A tryptophan sits on a loop of the target, a thioredoxin domain-containing protein from Planctomycetia, just ahead of a Cys-Pro-His-Cys motif. The surface around it was the site for a helical minibinder of 64 residues. All structures and binding effects described here came from computation rather than experiment.

Target sequence: MSEPTREAVDQMQGPVVLEFGATWCPHCQGIQSDMASQLAKHPNVQHVRVEDGKGKPLGRSFRVKLWPTLVFLNNGAVVNQLVRPASDEIAKGFAELTTGGNPSSETISTNRAE

Starting binder sequence: QSNVSEEAREALIEMLREMVEESGSWNYQEIKREVSRIARRYGEDYMDLMYAAADLAVAMAREQ

The predicted pose of the binder on its target:
């Protein structure tokens, strides 16, 4: 019951990873060693594990469709979202989050000045 | 890994629906107990059912 509100998440400072899933979900269990390894390598990243389910609004607000889903935020802004990620995708997501990857996302998607 | 019979899949859906209606959430101990019961009843593999249950549950959560 203690999932944060979307407002609280939007106000979180610095690098954050939200992990949406369920403790009983085998897919979610399968990424736990990768998550532990990456969090140890990136101690600045705040990890919020969100137990998702029926009637729980936070996952809906991030359009979570499968478990696990990782949402990477910096100062409340979503910078990446990974659905059922492989080990290398998890590692890449953490690395990009800690290098402040906002401008490269915008550059790729809009491309008029670049 | 949706290697479960149609009957077992329907039983999982009903279990997930009833659990939310009665308890307000899906919790690990209840899920383990009910999936074990379904595995015995239909002769299906427990882990195949757990994977199927997780996929069904997130779909049900998303439908809200």
């Amino acid at each position: 019951m203690s999932e944060p509100t979307r407002e609280a998440v939007d106000q979180m400072q610095g690098p954050v990873v939200l992990e949406f899933g369920a403790t009983w979900c085998p897919h979610c269990q399968g990424i736990q060693s990768d998550m532990a390894s990456q969090l140890a390598k990136h101690p600045n990243v705040q990890h919020v594990r969100v137990e998702d389910g029926k009637g729980k609004p936070l996952g809906r607000s991030f359009r979570v469709k499968l478990w696990p889903t990782l949402v990477f935020l910096n100062n409340g802004a979503v910078v990446n979202q990974l659905v059922r990620p492989a080990s290398d995708e998890i590692a890449k997501g953490f690395a990009e989050l800690t290098t402040g990857g906002n401008p490269s996302s915008e550059t790729i998607s809009t491309n008029r000045a670049e | 890994q949706s290697n479960v019979s149609e009957e077992a899949r329907e039983a999982l859906i009903e279990m997930l629906r009833e659990m939310v209606e009665e308890s307000g959430s899906w919790n690990y101990q209840e899920i383990k107990r009910e999936v074990s019961r379904i595995a015995r009843r239909y002769g299906e593999d427990y882990m195949d059912l757990m994977y199927a249950a997780a996929d069904l549950a997130v779909a049900m959560a998303r439908e809200q």

That tryptophan, the target's Trp24, lay against the binder's Trp26, Tyr28, Ile31 and several residues of helix 3. The same helix also met the target's Pro26, His27 and Arg84, and a loop running from Lys65 to Trp67. Each step made one edit to the reference, the best design so far, which initially was the starting binder.

## Step 1: Position 58

Alanine in place of Val58 was expected to reduce affinity sharply. From helix 3, the valine had packed against the target's Leu66 and Trp67, and the variant could not be placed on the target with confidence. Losing two methyl groups probably left this hydrophobic patch poorly covered, and valine stayed.

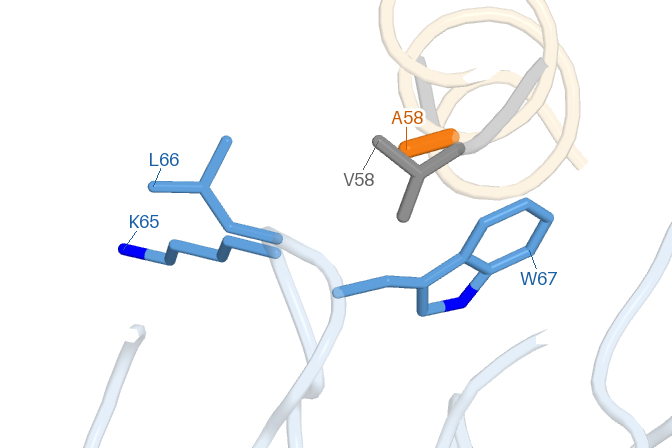
Alanine (orange) in place of Val58 (gray), overlaid on the earlier pose, with the target's Lys65, Leu66 and Trp67 in blue. Here and below, any dashes link polar atoms that lie close in one sampled model; some don't hold up in repeat predictions, and the text doesn't count them.

## Step 2: Position 62

With lysine in place of Arg62, predicted affinity fell steeply. The arginine, late in helix 3, had rested on the target's Lys65 and hydrogen-bonded to its backbone, whereas the variant had no reliable binding pose. Lysine may have kept a positive charge near Lys65 without reproducing the bond that offset it. The edit was dropped.

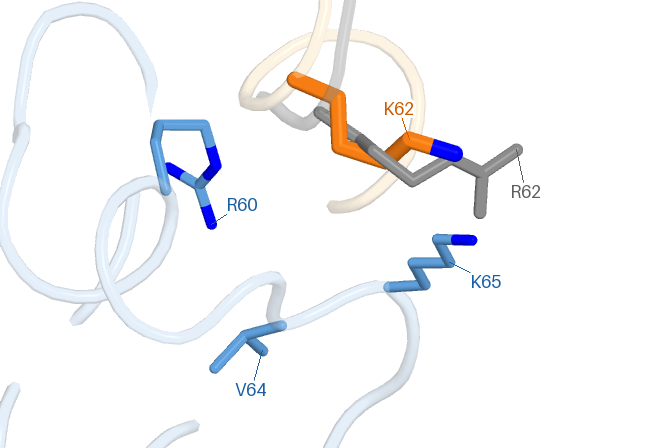
Lysine in place of Arg62, near the target's Arg60, Val64 and Lys65.

## Step 3: Position 61

Leucine in place of Ala61 was expected to weaken binding greatly. This helix 3 alanine lay against the target's Gly53. Leucine reached Lys54 as well, but elsewhere the binder's Tyr28 lost its hydrogen bond to the target's Gln29. The extra bulk may have nudged the binder out of position, and alanine was retained.

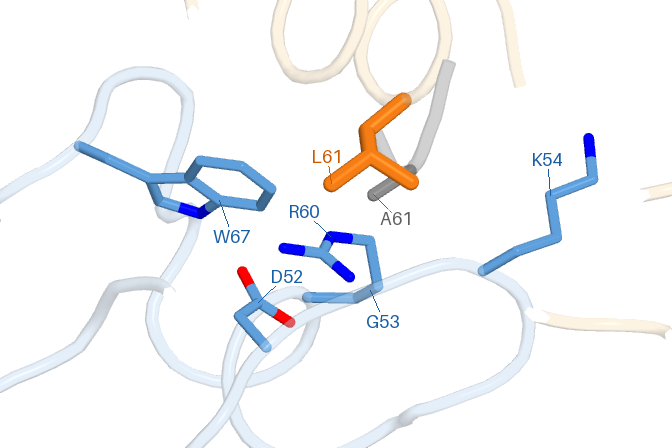
Leucine in place of Ala61, beside the target's Asp52, Gly53 and Lys54.

## Step 4: Position 53

A large loss of predicted affinity followed from arginine in place of Ala53. The alanine, in helix 3, had only grazed the target's Trp24, and with arginine the pose became uncertain. A long, charged side chain was probably hard to accommodate beside the indole ring. The reference was unchanged.

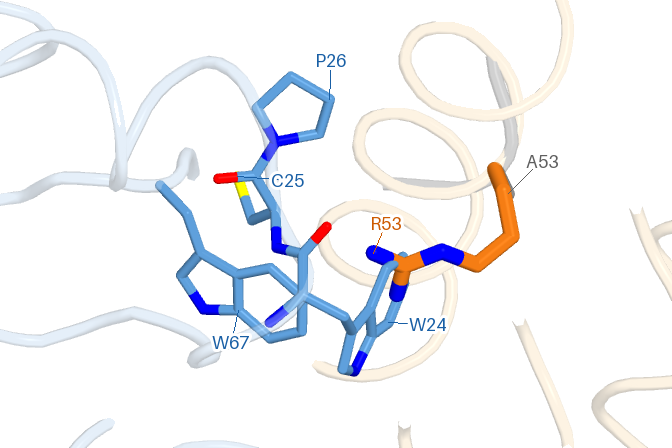
Arginine in place of Ala53, overlaid on the earlier pose near the target's Trp24, Cys25, Pro26 and Trp67.

## Step 5: Position 19

Alanine in place of Met19 was expected to reduce affinity considerably and was not kept. Neither residue at this helix 1 position made lasting contact with the target, so the contacts did not explain the result. Methionine might have supported the binder's own fold.

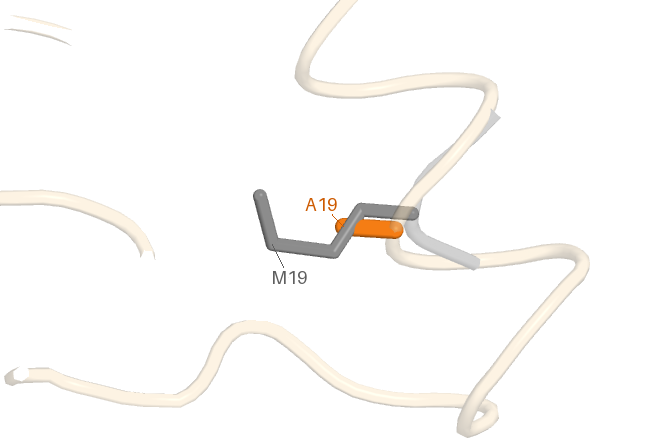
Alanine in place of Met19, with no target residue close enough to be drawn.

## Step 6: Position 57

Glycine in place of Ala57 was expected to enhance affinity, and this variant became the reference. From helix 3, alanine had packed against the target's Trp24 and Trp67. Glycine only brushed them, and the binder's Ala54 also lost its contact with Trp24. Glycine usually destabilizes a helix, but here removing a methyl group may have let the helix settle more comfortably against the two rings.

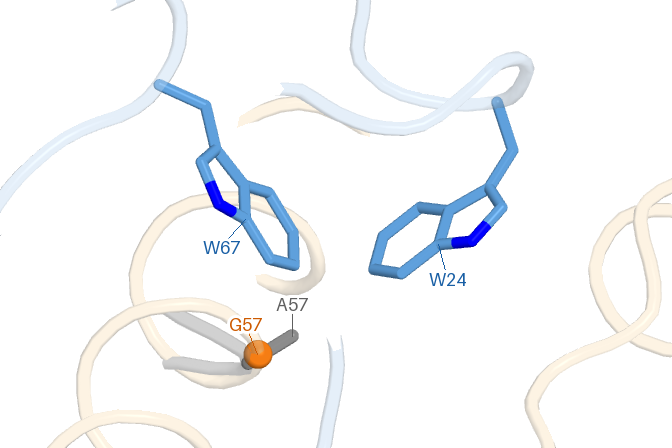
Glycine in place of Ala57, facing the target's Trp24 and Trp67.

## Step 7: Position 31

Predicted affinity declined with valine in place of Ile31. Both side chains packed from helix 2 against the target's Trp24, but valine, one carbon shorter, presumably filled the space less well. Isoleucine remained.

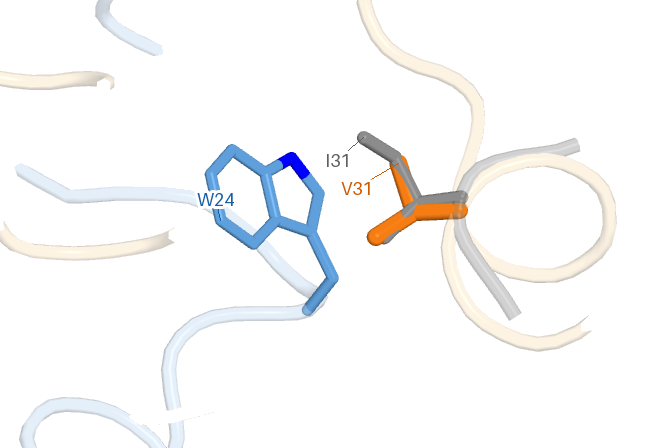
Valine in place of Ile31, against the target's Trp24.

## Step 8: Position 21

Aspartate in place of Glu21 left expected affinity essentially unchanged. The edit shortened an acidic side chain on helix 1, and neither version engaged the target consistently. It was not carried forward.

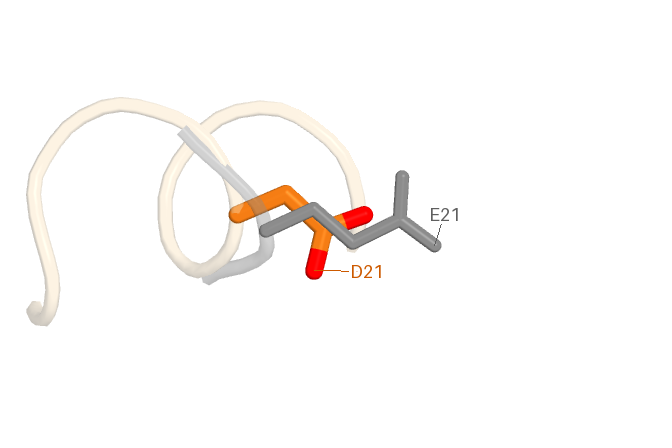
Aspartate in place of Glu21, with no target residue near enough to show.

## Step 9: Position 57

Tryptophan in place of Gly57 was expected to reduce affinity drastically. Glycine had lightly touched the target's Trp24 and Trp67, while the variant yielded no dependable pose. An added indole ring probably had no room between the helix and those residues, so glycine stayed.

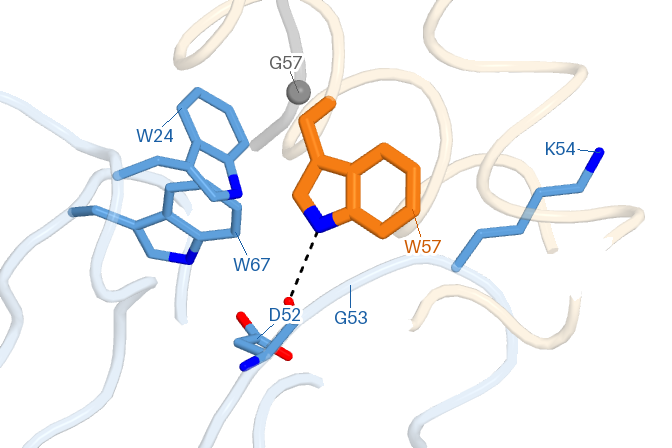
Tryptophan in place of Gly57, near the target's Trp24, Gly53 and Trp67.

## Step 10: Position 61

Methionine in place of Ala61 brought a large drop in predicted affinity and was discarded. In the reference, alanine touched the target's Gly53 and made a backbone hydrogen bond with its Arg60. Methionine lost that bond while contacting Asp52, Gly53 and Trp67. The binder's Ala54 regained the target's Trp24, but the binder's Trp26 and Tyr28 came away from the target's Gly53 and Thr23, respectively. As with leucine, a larger side chain seemed to gain local contacts by disturbing the wider fit.

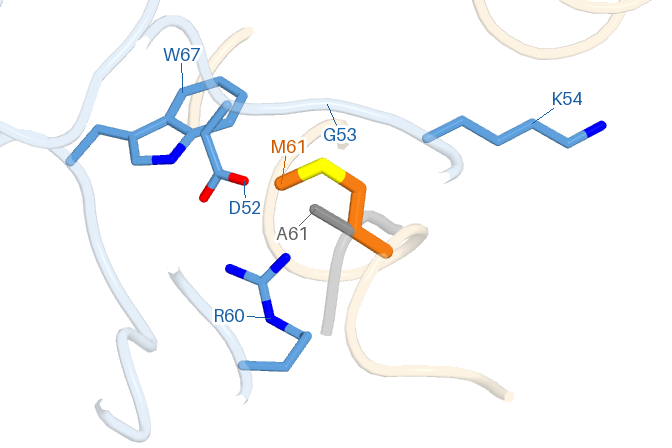
Methionine in place of Ala61, among the target's Asp52, Gly53, Arg60 and Trp67.

## Step 11: Position 54

With tyrosine in place of Ala54, binding was expected to be much weaker. This helix 3 alanine sat against the target's Cys25, and no convincing pose emerged for the variant. A space suited to a methyl group probably could not take a phenol ring. Alanine was kept.

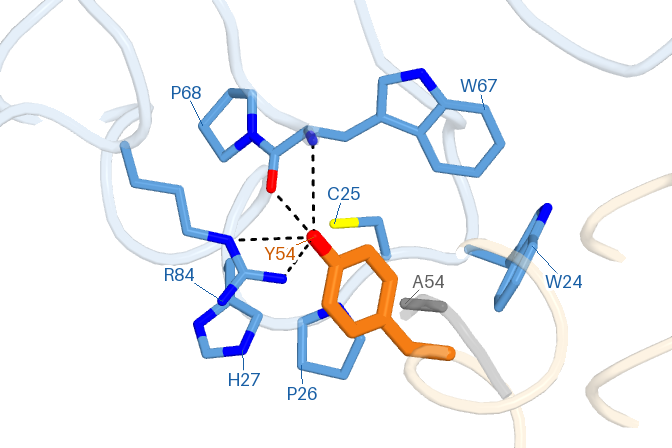
Tyrosine in place of Ala54, near the target's Trp24, Cys25, Pro26 and His27.

## Step 12: Position 58

Alanine in place of Val58, now alongside Gly57, was expected to reduce affinity substantially. Valine had spanned the target's Lys65, Leu66 and Trp67, whereas alanine reached only Trp67. Renewed contact between the binder's Ala54 and the target's Trp24 did not compensate. This supported the inference from step 1 that valine's bulk was needed to cover the loop, and the reference stood.

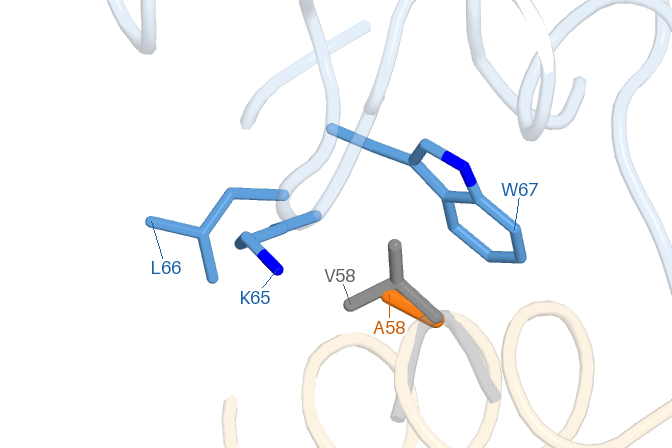
Alanine in place of Val58, opposite the target's Lys65, Leu66 and Trp67.

## Step 13: Position 63

No appreciable change in affinity was predicted for leucine in place of Glu63. The glutamate, in the binder's tail, had only skimmed the target's Lys54, and leucine made no persistent contact. Any attraction between the opposite charges apparently mattered little. The edit was not adopted.

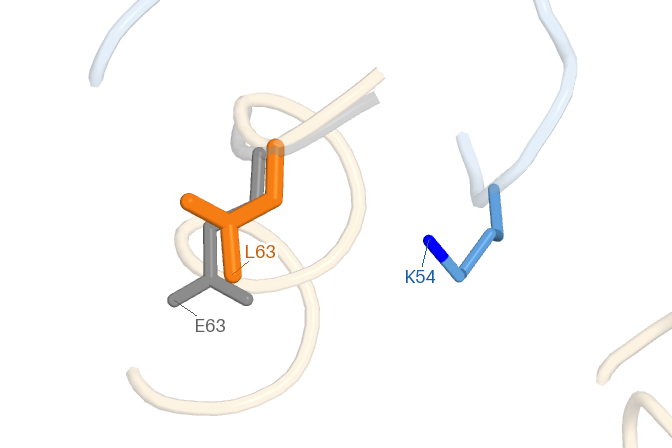
Leucine in place of Glu63, near the target's Lys54.

## Step 14: Position 55

Leucine in place of Asp55 was expected to reduce affinity severely. The aspartate had formed a salt bridge from helix 3 to the target's Arg84, and the variant's placement was unreliable. Leucine is similar in shape but uncharged, so it probably left the arginine without a partner. Aspartate remained.

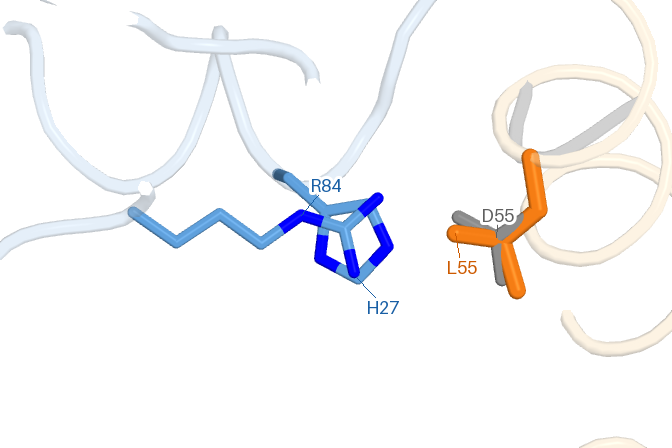
Leucine in place of Asp55, overlaid on the earlier pose beside the target's His27 and Arg84.

## Step 15: Position 57

Expected affinity fell far below that of the reference with leucine in place of Gly57, and the edit was rejected. Glycine's light contact with the target's Trp24 and Trp67 gave way to an uncertain pose. Leucine often pairs well with aromatic rings, but its result, with those for alanine and tryptophan, suggested that space mattered more here than hydrophobicity.

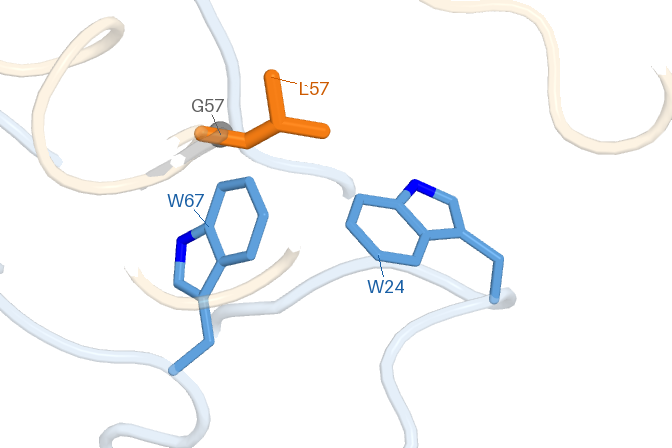
Leucine in place of Gly57, facing the target's Trp24 and Trp67.

## Step 16: Position 62

Alanine in place of Arg62 was expected to enhance affinity and joined Gly57 in the reference. Alanine still packed against the target's Lys65, although the hydrogen bond to that residue's backbone was gone. Removing a flexible, positive side chain near the target's Lys65 and Arg60 may have been worth more than the bond. That reading also fitted step 2, where lysine kept the charge, though that edit was made before Gly57 was present.

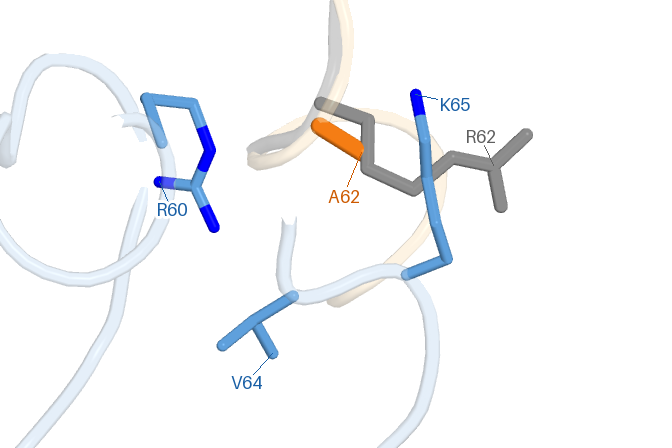
Alanine in place of Arg62, near the target's Arg60, Val64 and Lys65.

## Step 17: Position 2

For asparagine in place of Ser2, predicted affinity was about the same. Neither polar residue, in the binder's opening loop, maintained contact with the target. Serine was retained.

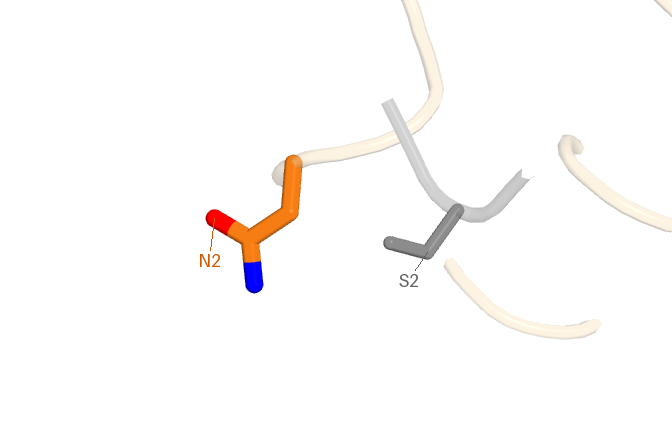
Asparagine in place of Ser2, with the old binder overlaid on the new pose and no target residue close enough to be drawn.

## What the target favored

The best design carried glycine in place of Ala57 and alanine in place of Arg62. Its interface was modelled with confidence, and it was expected to bind far more strongly than the starting binder.

Final binder sequence: QSNVSEEAREALIEMLREMVEESGSWNYQEIKREVSRIARRYGEDYMDLMYAAADLGVAMAAEQ

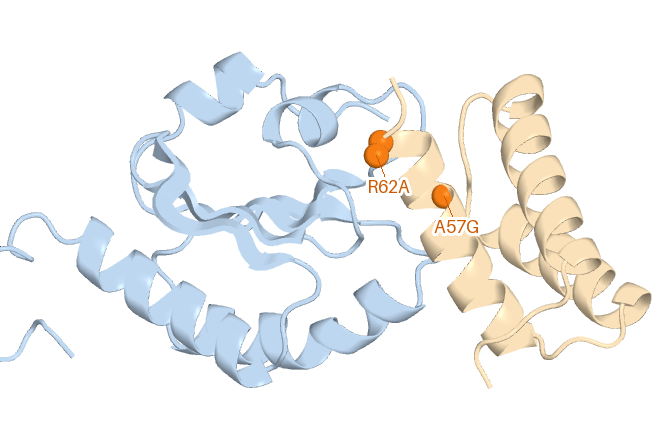
The final complex, with the target in pale blue, the binder in pale orange and the positions changed from the start as orange spheres.

The predictions favored a hydrophobic and aromatic surround for the target's Trp24, supplied by the binder's Leu16, Trp26, Tyr28, Ile31 and Met50. The binder's Met47, Met50 and Tyr51 covered the target's Pro26. Of these residues only Ile31 was edited, and it was preferred to valine.

Along helix 3, the predictions favored valine at 58 to cover the target's Lys65, Leu66 and Trp67, and aspartate at 55 to pair with its Arg84 and hydrogen-bond to its His27. Around those anchors they favored very small residues: glycine at 57 and alanine at 53, 54, 61 and 62. They argued against bulk at 53, 54, 57 and 61, a long positive side chain at 62, a hydrophobic replacement for Asp55, and trimming Val58, Ile31 or even Met19, which lay outside the interface.